Side-chain recognition between a helical minibinder and PCC7418_1074

The starting design was an 82-residue minibinder of three helices, set against the UPF0102 protein PCC7418_1074 from Cyanobacteriota.

Target sequence: MVSLGELGEQVTAQWLQGQGWEILASRWRCRWGELDLVAYDRASTLSFVEVKTRQSRNWDADGLLAITSQKQRKLYRSAQMFLSAYPQFSELICRFDLALVKARLLSSERDCKTSLPPVTLNSPIFYHGYELTLTTYLEGID

Starting binder sequence: SEAIRVSPRIAELIRRLLAQRERYVQDIPPDSPLGKQAAMMKRVAERLLAGVERGEPVTFDERELRFARAVIRAARSFLAAQ

The two are predicted to dock like this:
């Protein structure tokens, strides 16, 4: 069973792939934390993407844009571990991005797809019992 | 090499991003890949801002130019998101 957070990561990954990015890793874990997505633009840039997924009833866009100093430090340390493990990427420009995904639980008998359709910013898709919308993508929040 | 100029609005956003970043990078080893990148990003951002204050474009070599474009892209992304 796929968690809501994992659905948001899949939506974000699909959108990134549509933008020409390659997804190198999902939920990459190390002793300092977890990187939600690691993406490569196939040229010069490696992006560590944090994905925040929330149901509409809990939606607070301003609060979702905030990243604590402790969280940011964990992201930096986890990114360092990734680069140590995959030194072929160490010369790329590394960027930290933030994606916000809004979710709404669908009532029964809705059209939901078994495969993820193309994702466009601010356009909902219907997947695994949810209406999912990538509402925000911020580049270089670090 | 290329000469780059940024608008006062983008310069304001670069200042904010640079100040925010300073809080988090001080614990990063300077000889690490992220530490070296942080130093380059800071140097490039400061040069862009100084160029705005002097009303002059800034010339970067090819490697610096990649980072300058990355800084400007981050500022534009922040502006677009509000």
């Amino acid at each position: 069973m796929v968690s809501l957070g994992e659905l948001g990561e899949q939506v974000t990954a699909q959108w990134l792939q549509g933008q020409g990015w390659e997804i190198l890793a999902s939920r990459w874990r190390c002793r300092w934390g977890e990187l939600d997505l690691v993406a490569y633009d196939r040229a010069s840039t490696l992006s560590f993407v944090e994905v925040k997924t929330r149901q509409s009833r809990n939606w607070d866009a301003d609060g979702l844009l905030a990243i604590t100093s402790q969280k940011q430090r964990k992201l930096y340390r986890s990114a360092q571990m990734f680069l140590s493990a995959y030194p072929q990427f160490s010369e790329l420009i590394c960027r930290f991005d933030l994606a916000l995904v809004k979710a709404r639980l669908l009532s029964s008998e809705r059209d939901c797809k078994t495969s993820l359709p193309p994702v466009t910013l601010n356009s909902p898709i219907f997947y695994h019992g949810y209406e999912l919308t990538l509402t925000t993508y911020l580049e270089g929040i670090d | 090499s290329e000469a780059i100029r940024v608008s006062p609005r983008i310069a304001e956003l670069i200042r904010r991003l640079l100040a925010q970043r300073e809080r988090y990078v001080q614990d990063i080893p300077p000889d690490s890949p992220l530490g070296k990148q942080a130093a380059m990003m800071k140097r490039v951002a400061e040069r862009l801002l100084a160029g705005v204050e002097r009303g002059e474009p800034v010339t970067f070599d090819e490697r610096e130019l990649r980072f300058a474009r990355a800084v400007i892209r981050a500022a534009r992304s922040f502006l677009a998101a509000q």

All structures and changes in binding described here were computed, not measured.

The binder's first helix laid Y24 against target S69 and Q72 and V25 against target Y76, while R21 formed a salt bridge with the target's last residue, D142. In the following loop, D27 paired with target R73. The second helix set L34 among target A79, Q80, L83 and C94, and Q37 hydrogen-bonded to the backbone of that cysteine. The third helix covered target I93 and ran along target L138 to G140. Each round modified the best design so far, called the parent.

1. The replacement Q20R changed a first-helix glutamine that only grazed target I141. The predicted affinity conferred by Q20R exceeded that of the parent. The arginine hydrogen-bonded to the backbone of target I141, probably helped by its greater reach and by the acidic target D142 next door. It was carried forward.

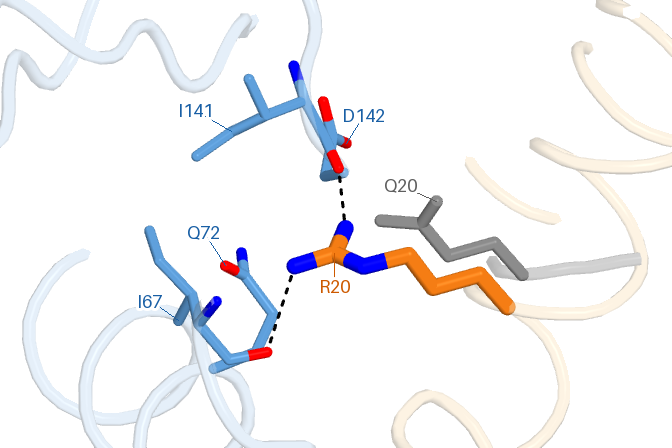
Binder Q20R, with the old side chain in gray and the new in orange, beside target I67, Q72, I141 and D142 in blue. Only one of the repeated predictions is pictured each time, with dashes for its possible hydrogen bonds; only those that persist from model to model count as bonds in the text.

2. R23E and V25T altered the first helix, where R23 had brushed target S69 and R73 and V25 had rested on target Y76. As a variant of the parent, this design was a stronger predicted binder. E23 hydrogen-bonded to target S69, and T25 stayed on target Y76. Removing a positive charge near target R73 may have helped, although neither replacement was tested alone. Both were kept.

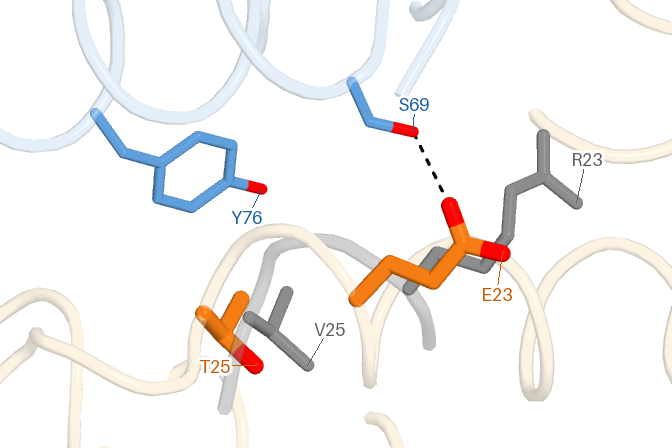
Binder R23E and V25T beside target S69 and Y76.

3. L17F and R20P replaced a first-helix leucine lying against target D142 and an arginine that now only skimmed target I67, Q72 and I141. The pair registered no appreciable change from the parent in computed binding. F17 hardly reached target D142, and P20 had no lasting contact. New contacts elsewhere, including a salt bridge from binder D27 to target R73, may have compensated. The parent was retained.

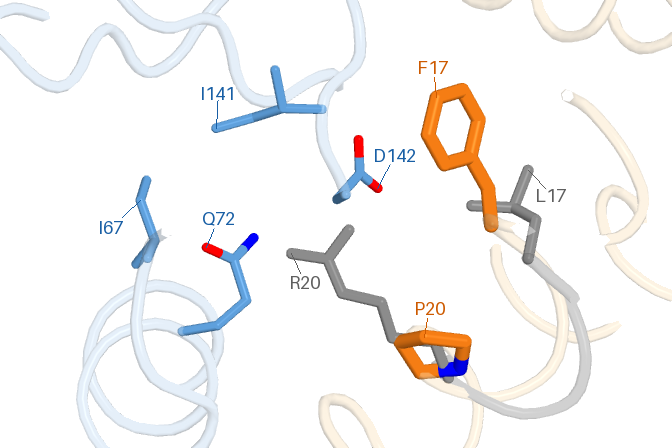
Binder R20P and L17F with target I67, Q72, I141 and D142.

4. S32Y replaced a loop serine hydrogen-bonded to target Q80, and A74Y a third-helix alanine just touching target G140. With the binder so modified, its predicted affinity fell steeply. Y32 lay against target Q80 without the hydrogen bond, Y74 met target R95 and G140, and binder L17 and R21 each lost an interaction with target D142. One or both rings were perhaps too bulky for sites that had held small residues. Neither was kept.

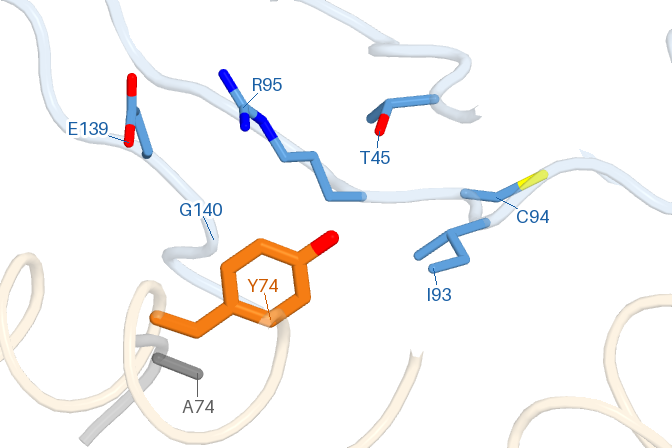
Binder A74Y near target I93, R95, E139 and G140.

5. L17A, R20L and Q37E came together. L17 had rested on target D142, R20 had skimmed target I67, Q72 and I141, and Q37 had lain along target I93 and C94, bonding to the latter's backbone. The variant was expected to show far weaker binding than the parent, and was discarded. It could not be placed reliably on the target, so its contacts were unknown. Glutamate lacks glutamine's amide donor for a backbone carbonyl, a plausible cause that could not be separated from the other two replacements.

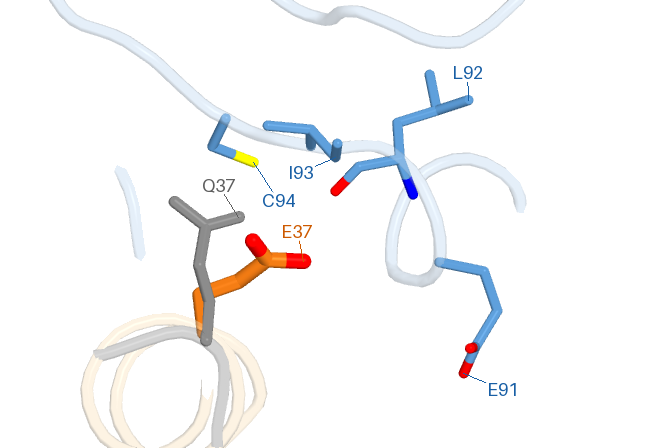
Binder Q37E, laid onto the parent's pose, with target E91, L92, I93 and C94.

6. F78N changed a third-helix phenylalanine that had no persistent contact with the target. It tended to leave modelled binding alone. The asparagine hydrogen-bonded to the backbone of target I141, a gain that may merely have repaid the cost of stripping water from the amide. The parent stood.

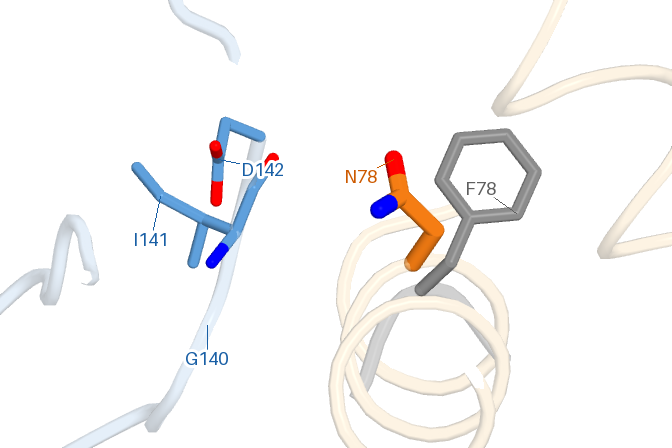
Binder F78N beside target G140, I141 and D142.

7. Y24G removed a ring lying across target Q72, R73 and Y76, while F67Y altered a third-helix contact with target I93, and A74S a faint one with target G140. The computed affinity conferred by the three exceeded that of the parent. G24 scarcely met the target, Y67 stayed on target I93, and S74 bonded to the backbone of target G140. Binder F78 now reached target L65 and I141. The new bond, or easier seating without the large ring, could have accounted for the gain. All three were carried forward.

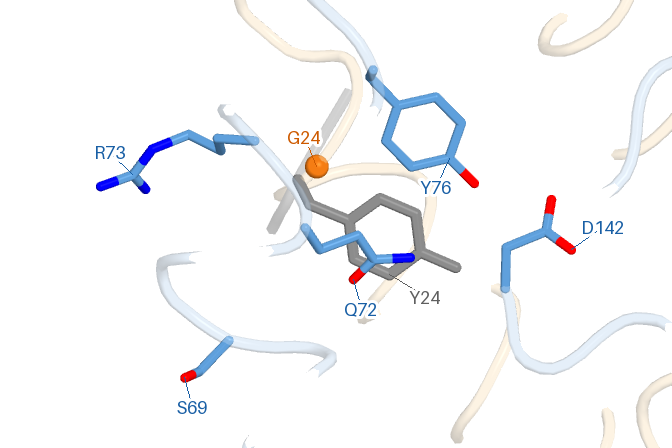
Binder Y24G opposite target S69, Q72, R73 and Y76.

8. E23A, Y67E and F78M replaced a glutamate then grazing target R73, the tyrosine on target I93, and the phenylalanine on target L65 and I141. This variant was a much weaker predicted binder than the parent. A23 remained marginal, E67 barely reached target I93, M78 held no contact, and binder S74 lost its backbone bond. Giving up aromatic cover of hydrophobic target residues, and putting a charge beside one of them, probably contributed. The set was dropped.

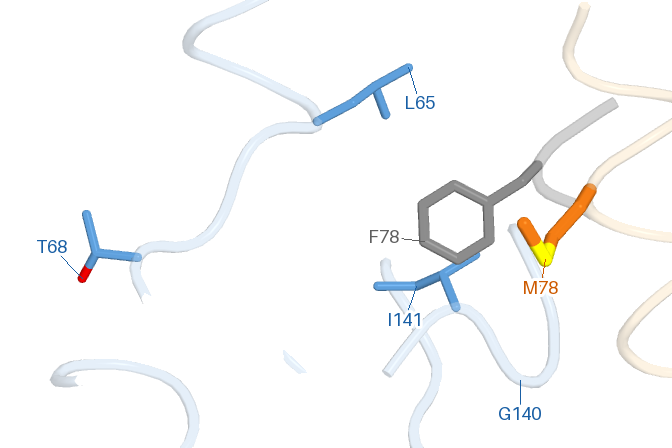
Binder F78M with target L65, T68, G140 and I141.

9. M41K changed a second-helix methionine at the fringe of target I93 and C94. It registered as a predicted improvement on the parent. The lysine hydrogen-bonded to the backbone of target C94 and formed a salt bridge with target D142, while binder R21 lost its own bridge to that residue. One ammonium group thus linked two separate stretches of the target, which likely explained its advantage over a nonpolar side chain. K41 was kept.

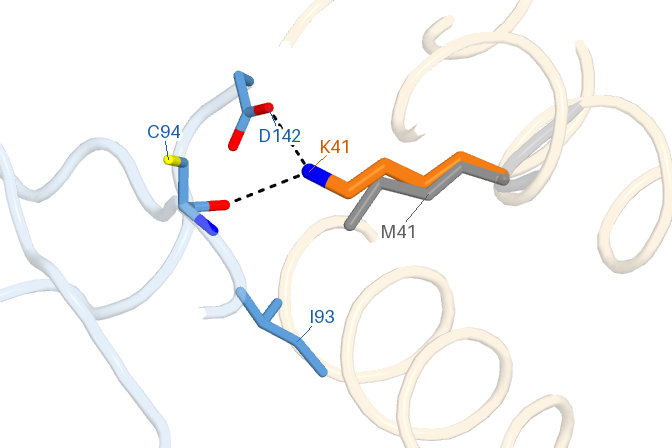
Binder M41K with target I93, C94 and D142.

10. G24A added a methyl group where glycine had skimmed target Q72, R73 and Y76, and V52A shortened a second-helix residue without stable target contacts. Through these replacements the predicted affinity held steady. A24 settled against all three target residues, and A52 remained out of contact. There seemed to be room for a methyl group at binder position 24, but no evident reward. The parent was unchanged.

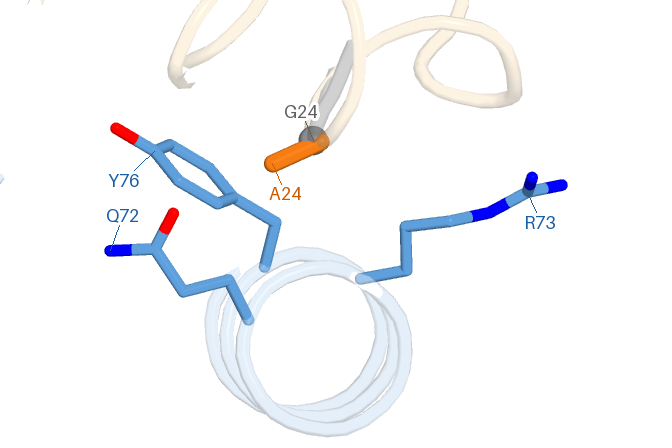
Binder G24A opposite target Q72, R73 and Y76.

11. P33V replaced the proline that began the second helix against target S90, and F78N the phenylalanine now resting on target I141. The variant was expected to show stronger binding than the parent. V33 touched target L83 as well as S90, while N78 lay against target L138 and bonded to the backbone of target G140. Binder R20 also gained bonds to target Q72 and I141, though K41 lost its salt bridge. F78N had been neutral alone, but in a different parent, so the wider packing and the new bonds were both possible causes. Both replacements were carried forward.

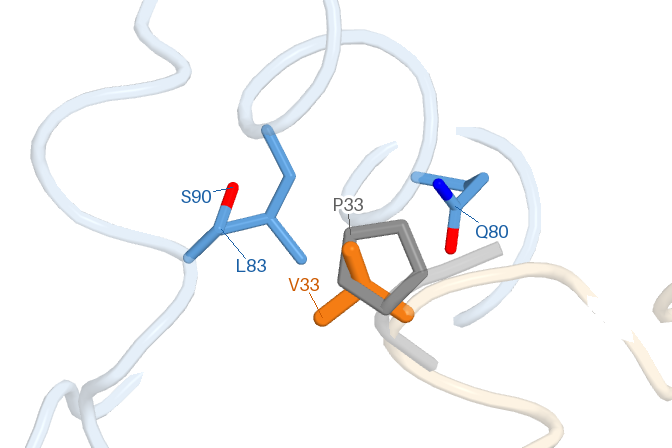
Binder P33V beside target Q80, L83 and S90.

12. T25L changed the threonine on target Y76, and S77L a third-helix serine bonded to the backbone of target E139. The pair tended to worsen modelled binding. L25 still lay on target Y76, whereas L77 exchanged the hydrogen bond for contact with target L138 and I141. Nonpolar bulk may have been a poor substitute for that bond, although T25L could have shared the responsibility. Neither was kept.

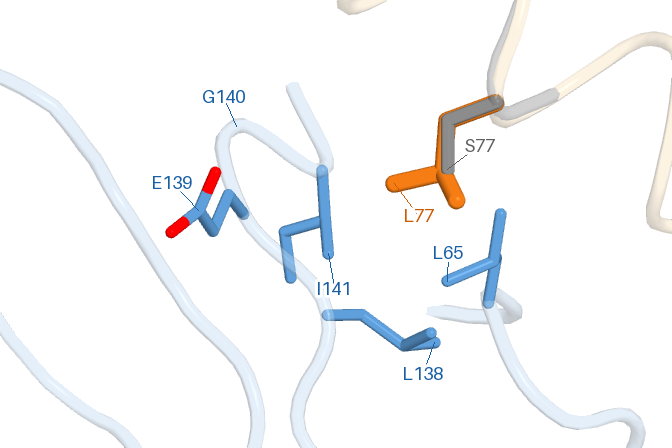
Binder S77L, with the parent laid onto the new pose, near target L138, E139 and I141.

13. S32G, V33P and Y67F altered a serine by now only brushing target Q80, the valine on target L83 and S90, and the tyrosine on target I93. The predicted affinity they conferred about equalled that of the parent, which was retained. G32 stayed marginal, P33 met target Q80, L83 and S90, and F67 covered target I93. The two hydroxyls appeared dispensable, and proline seemed to serve as well as valine, which cautioned against crediting round 11 to P33V alone.

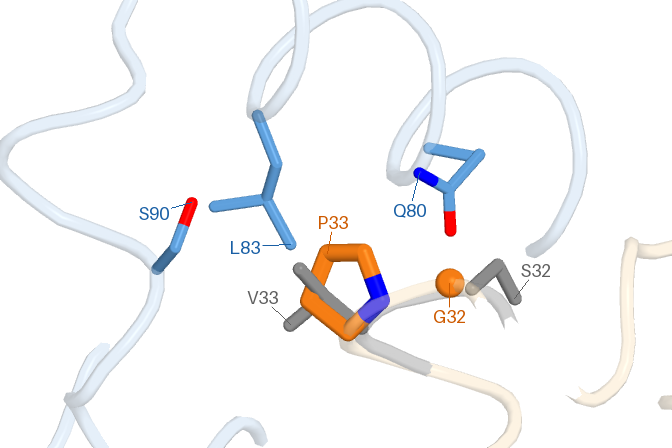
Binder V33P and S32G with target Q80, L83 and S90.

14. E23K replaced a glutamate hydrogen-bonded to target S69, and G24R the glycine lightly touching target Q72, R73 and Y76. This variant was a weaker predicted binder than the parent, and was set aside. K23 only grazed target S69 and R73, yet R24 bonded to target S69 and the backbones of target I67 and I141. Binder L17, R20 and R21 each lost an interaction. The arginine may have gained its bonds at its neighbours' expense, and added positive charge near target R73 was probably unfavourable.

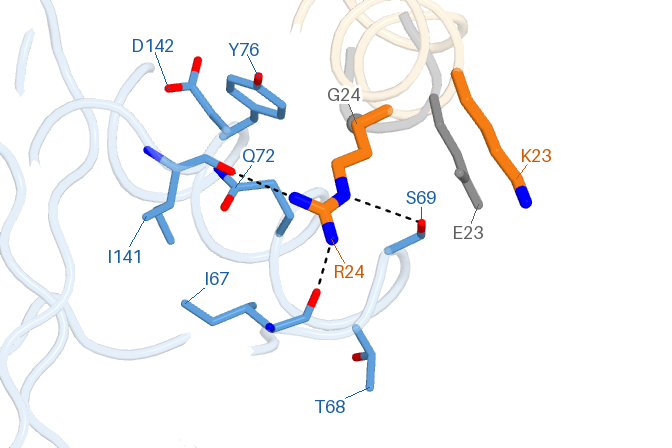
Binder G24R and E23K among target I67, S69, Q72 and I141.

15. R21E, G24D and S77H replaced the arginine bonded to the backbone of target D142, the glycine facing target Q72, R73 and Y76, and the serine bonded to target E139. Together they registered a large predicted regression from the parent. E21 barely reached target Y76 and D142, although D24 bonded to target S69 and H77 preserved the serine's backbone bond. Binder R20 lost two hydrogen bonds. Repulsion between the new carboxylates and target D142 was a likely cause, though not an isolated one. None was kept.

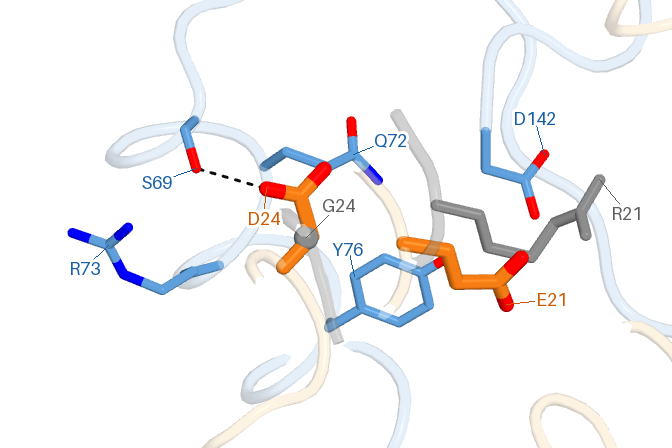
Binder G24D and R21E with target S69, Q72, Y76 and D142.

16. L17E, E23D and S77A changed the leucine on target D142 and the residues hydrogen-bonded to target S69 and E139. With these replacements the computed affinity fell sharply. E17 only brushed target G140, the shorter D23 hardly reached target S69, and A77 touched target E139 without bonding. Binder S74 and N78 also lost their bonds to the target backbone. An acid near target D142 and the loss of several polar contacts may each have contributed. The parent stood.

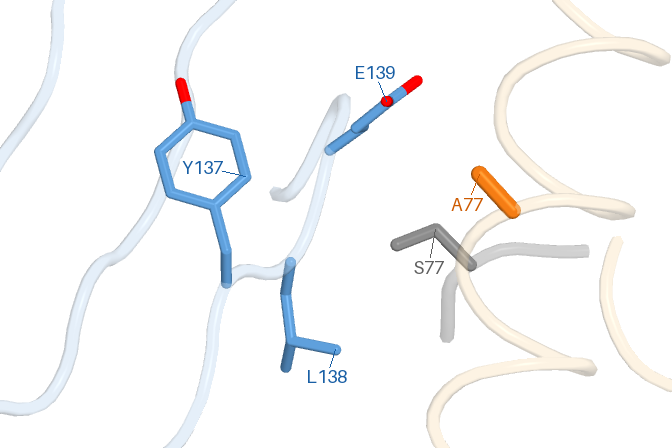
Binder S77A beside target Y137, L138 and E139.

The best design was that of round 11, predicted to bind far better than the start. It carried Q20R, R23E, Y24G, V25T, P33V, M41K, F67Y, A74S and F78N.

Final binder sequence: SEAIRVSPRIAELIRRLLARREEGTQDIPPDSVLGKQAAMKKRVAERLLAGVERGEPVTFDERELRYARAVIRSARSNLAAQ

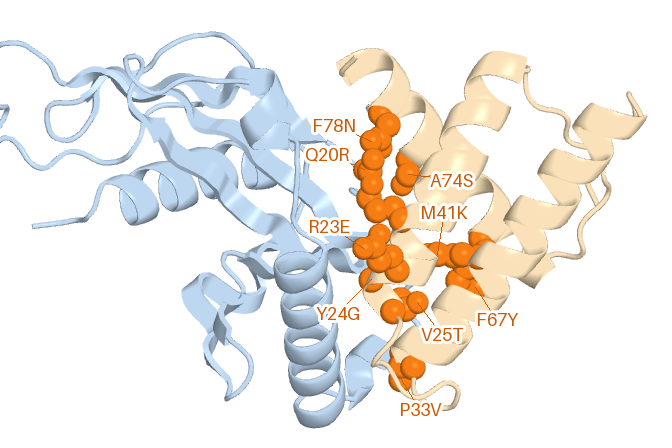
The final complex, with the target in pale blue, the binder in pale orange and side chains that differ from the start as orange spheres.

The predictions favoured a binder that met the target's acidic end and exposed backbone with hydrogen-bond donors. Binder R20 and R21 addressed target I141 and D142, although R20 could be replaced without loss in one pairing. Binder Q37 and K41 held the backbone of target C94, and the small polar S74, S77 and N78 followed that of target E139 and G140. Only Q20R and M41K were shown to improve predicted binding on their own.

Around these, the favoured designs kept nonpolar cover: binder L34 and a valine or proline at 33 by target L83, binder I28 on target Y76, and an aromatic ring at 67 on target I93. Glycine or alanine suited binder position 24, and acids suited 23 and 27, near target S69 and R73. The features to avoid, all inferred from combined replacements, were acids at binder positions 17, 21, 24, 37 and 67, paired positive charges at 23 and 24, large rings at 32 and 74, and nonpolar side chains at 77.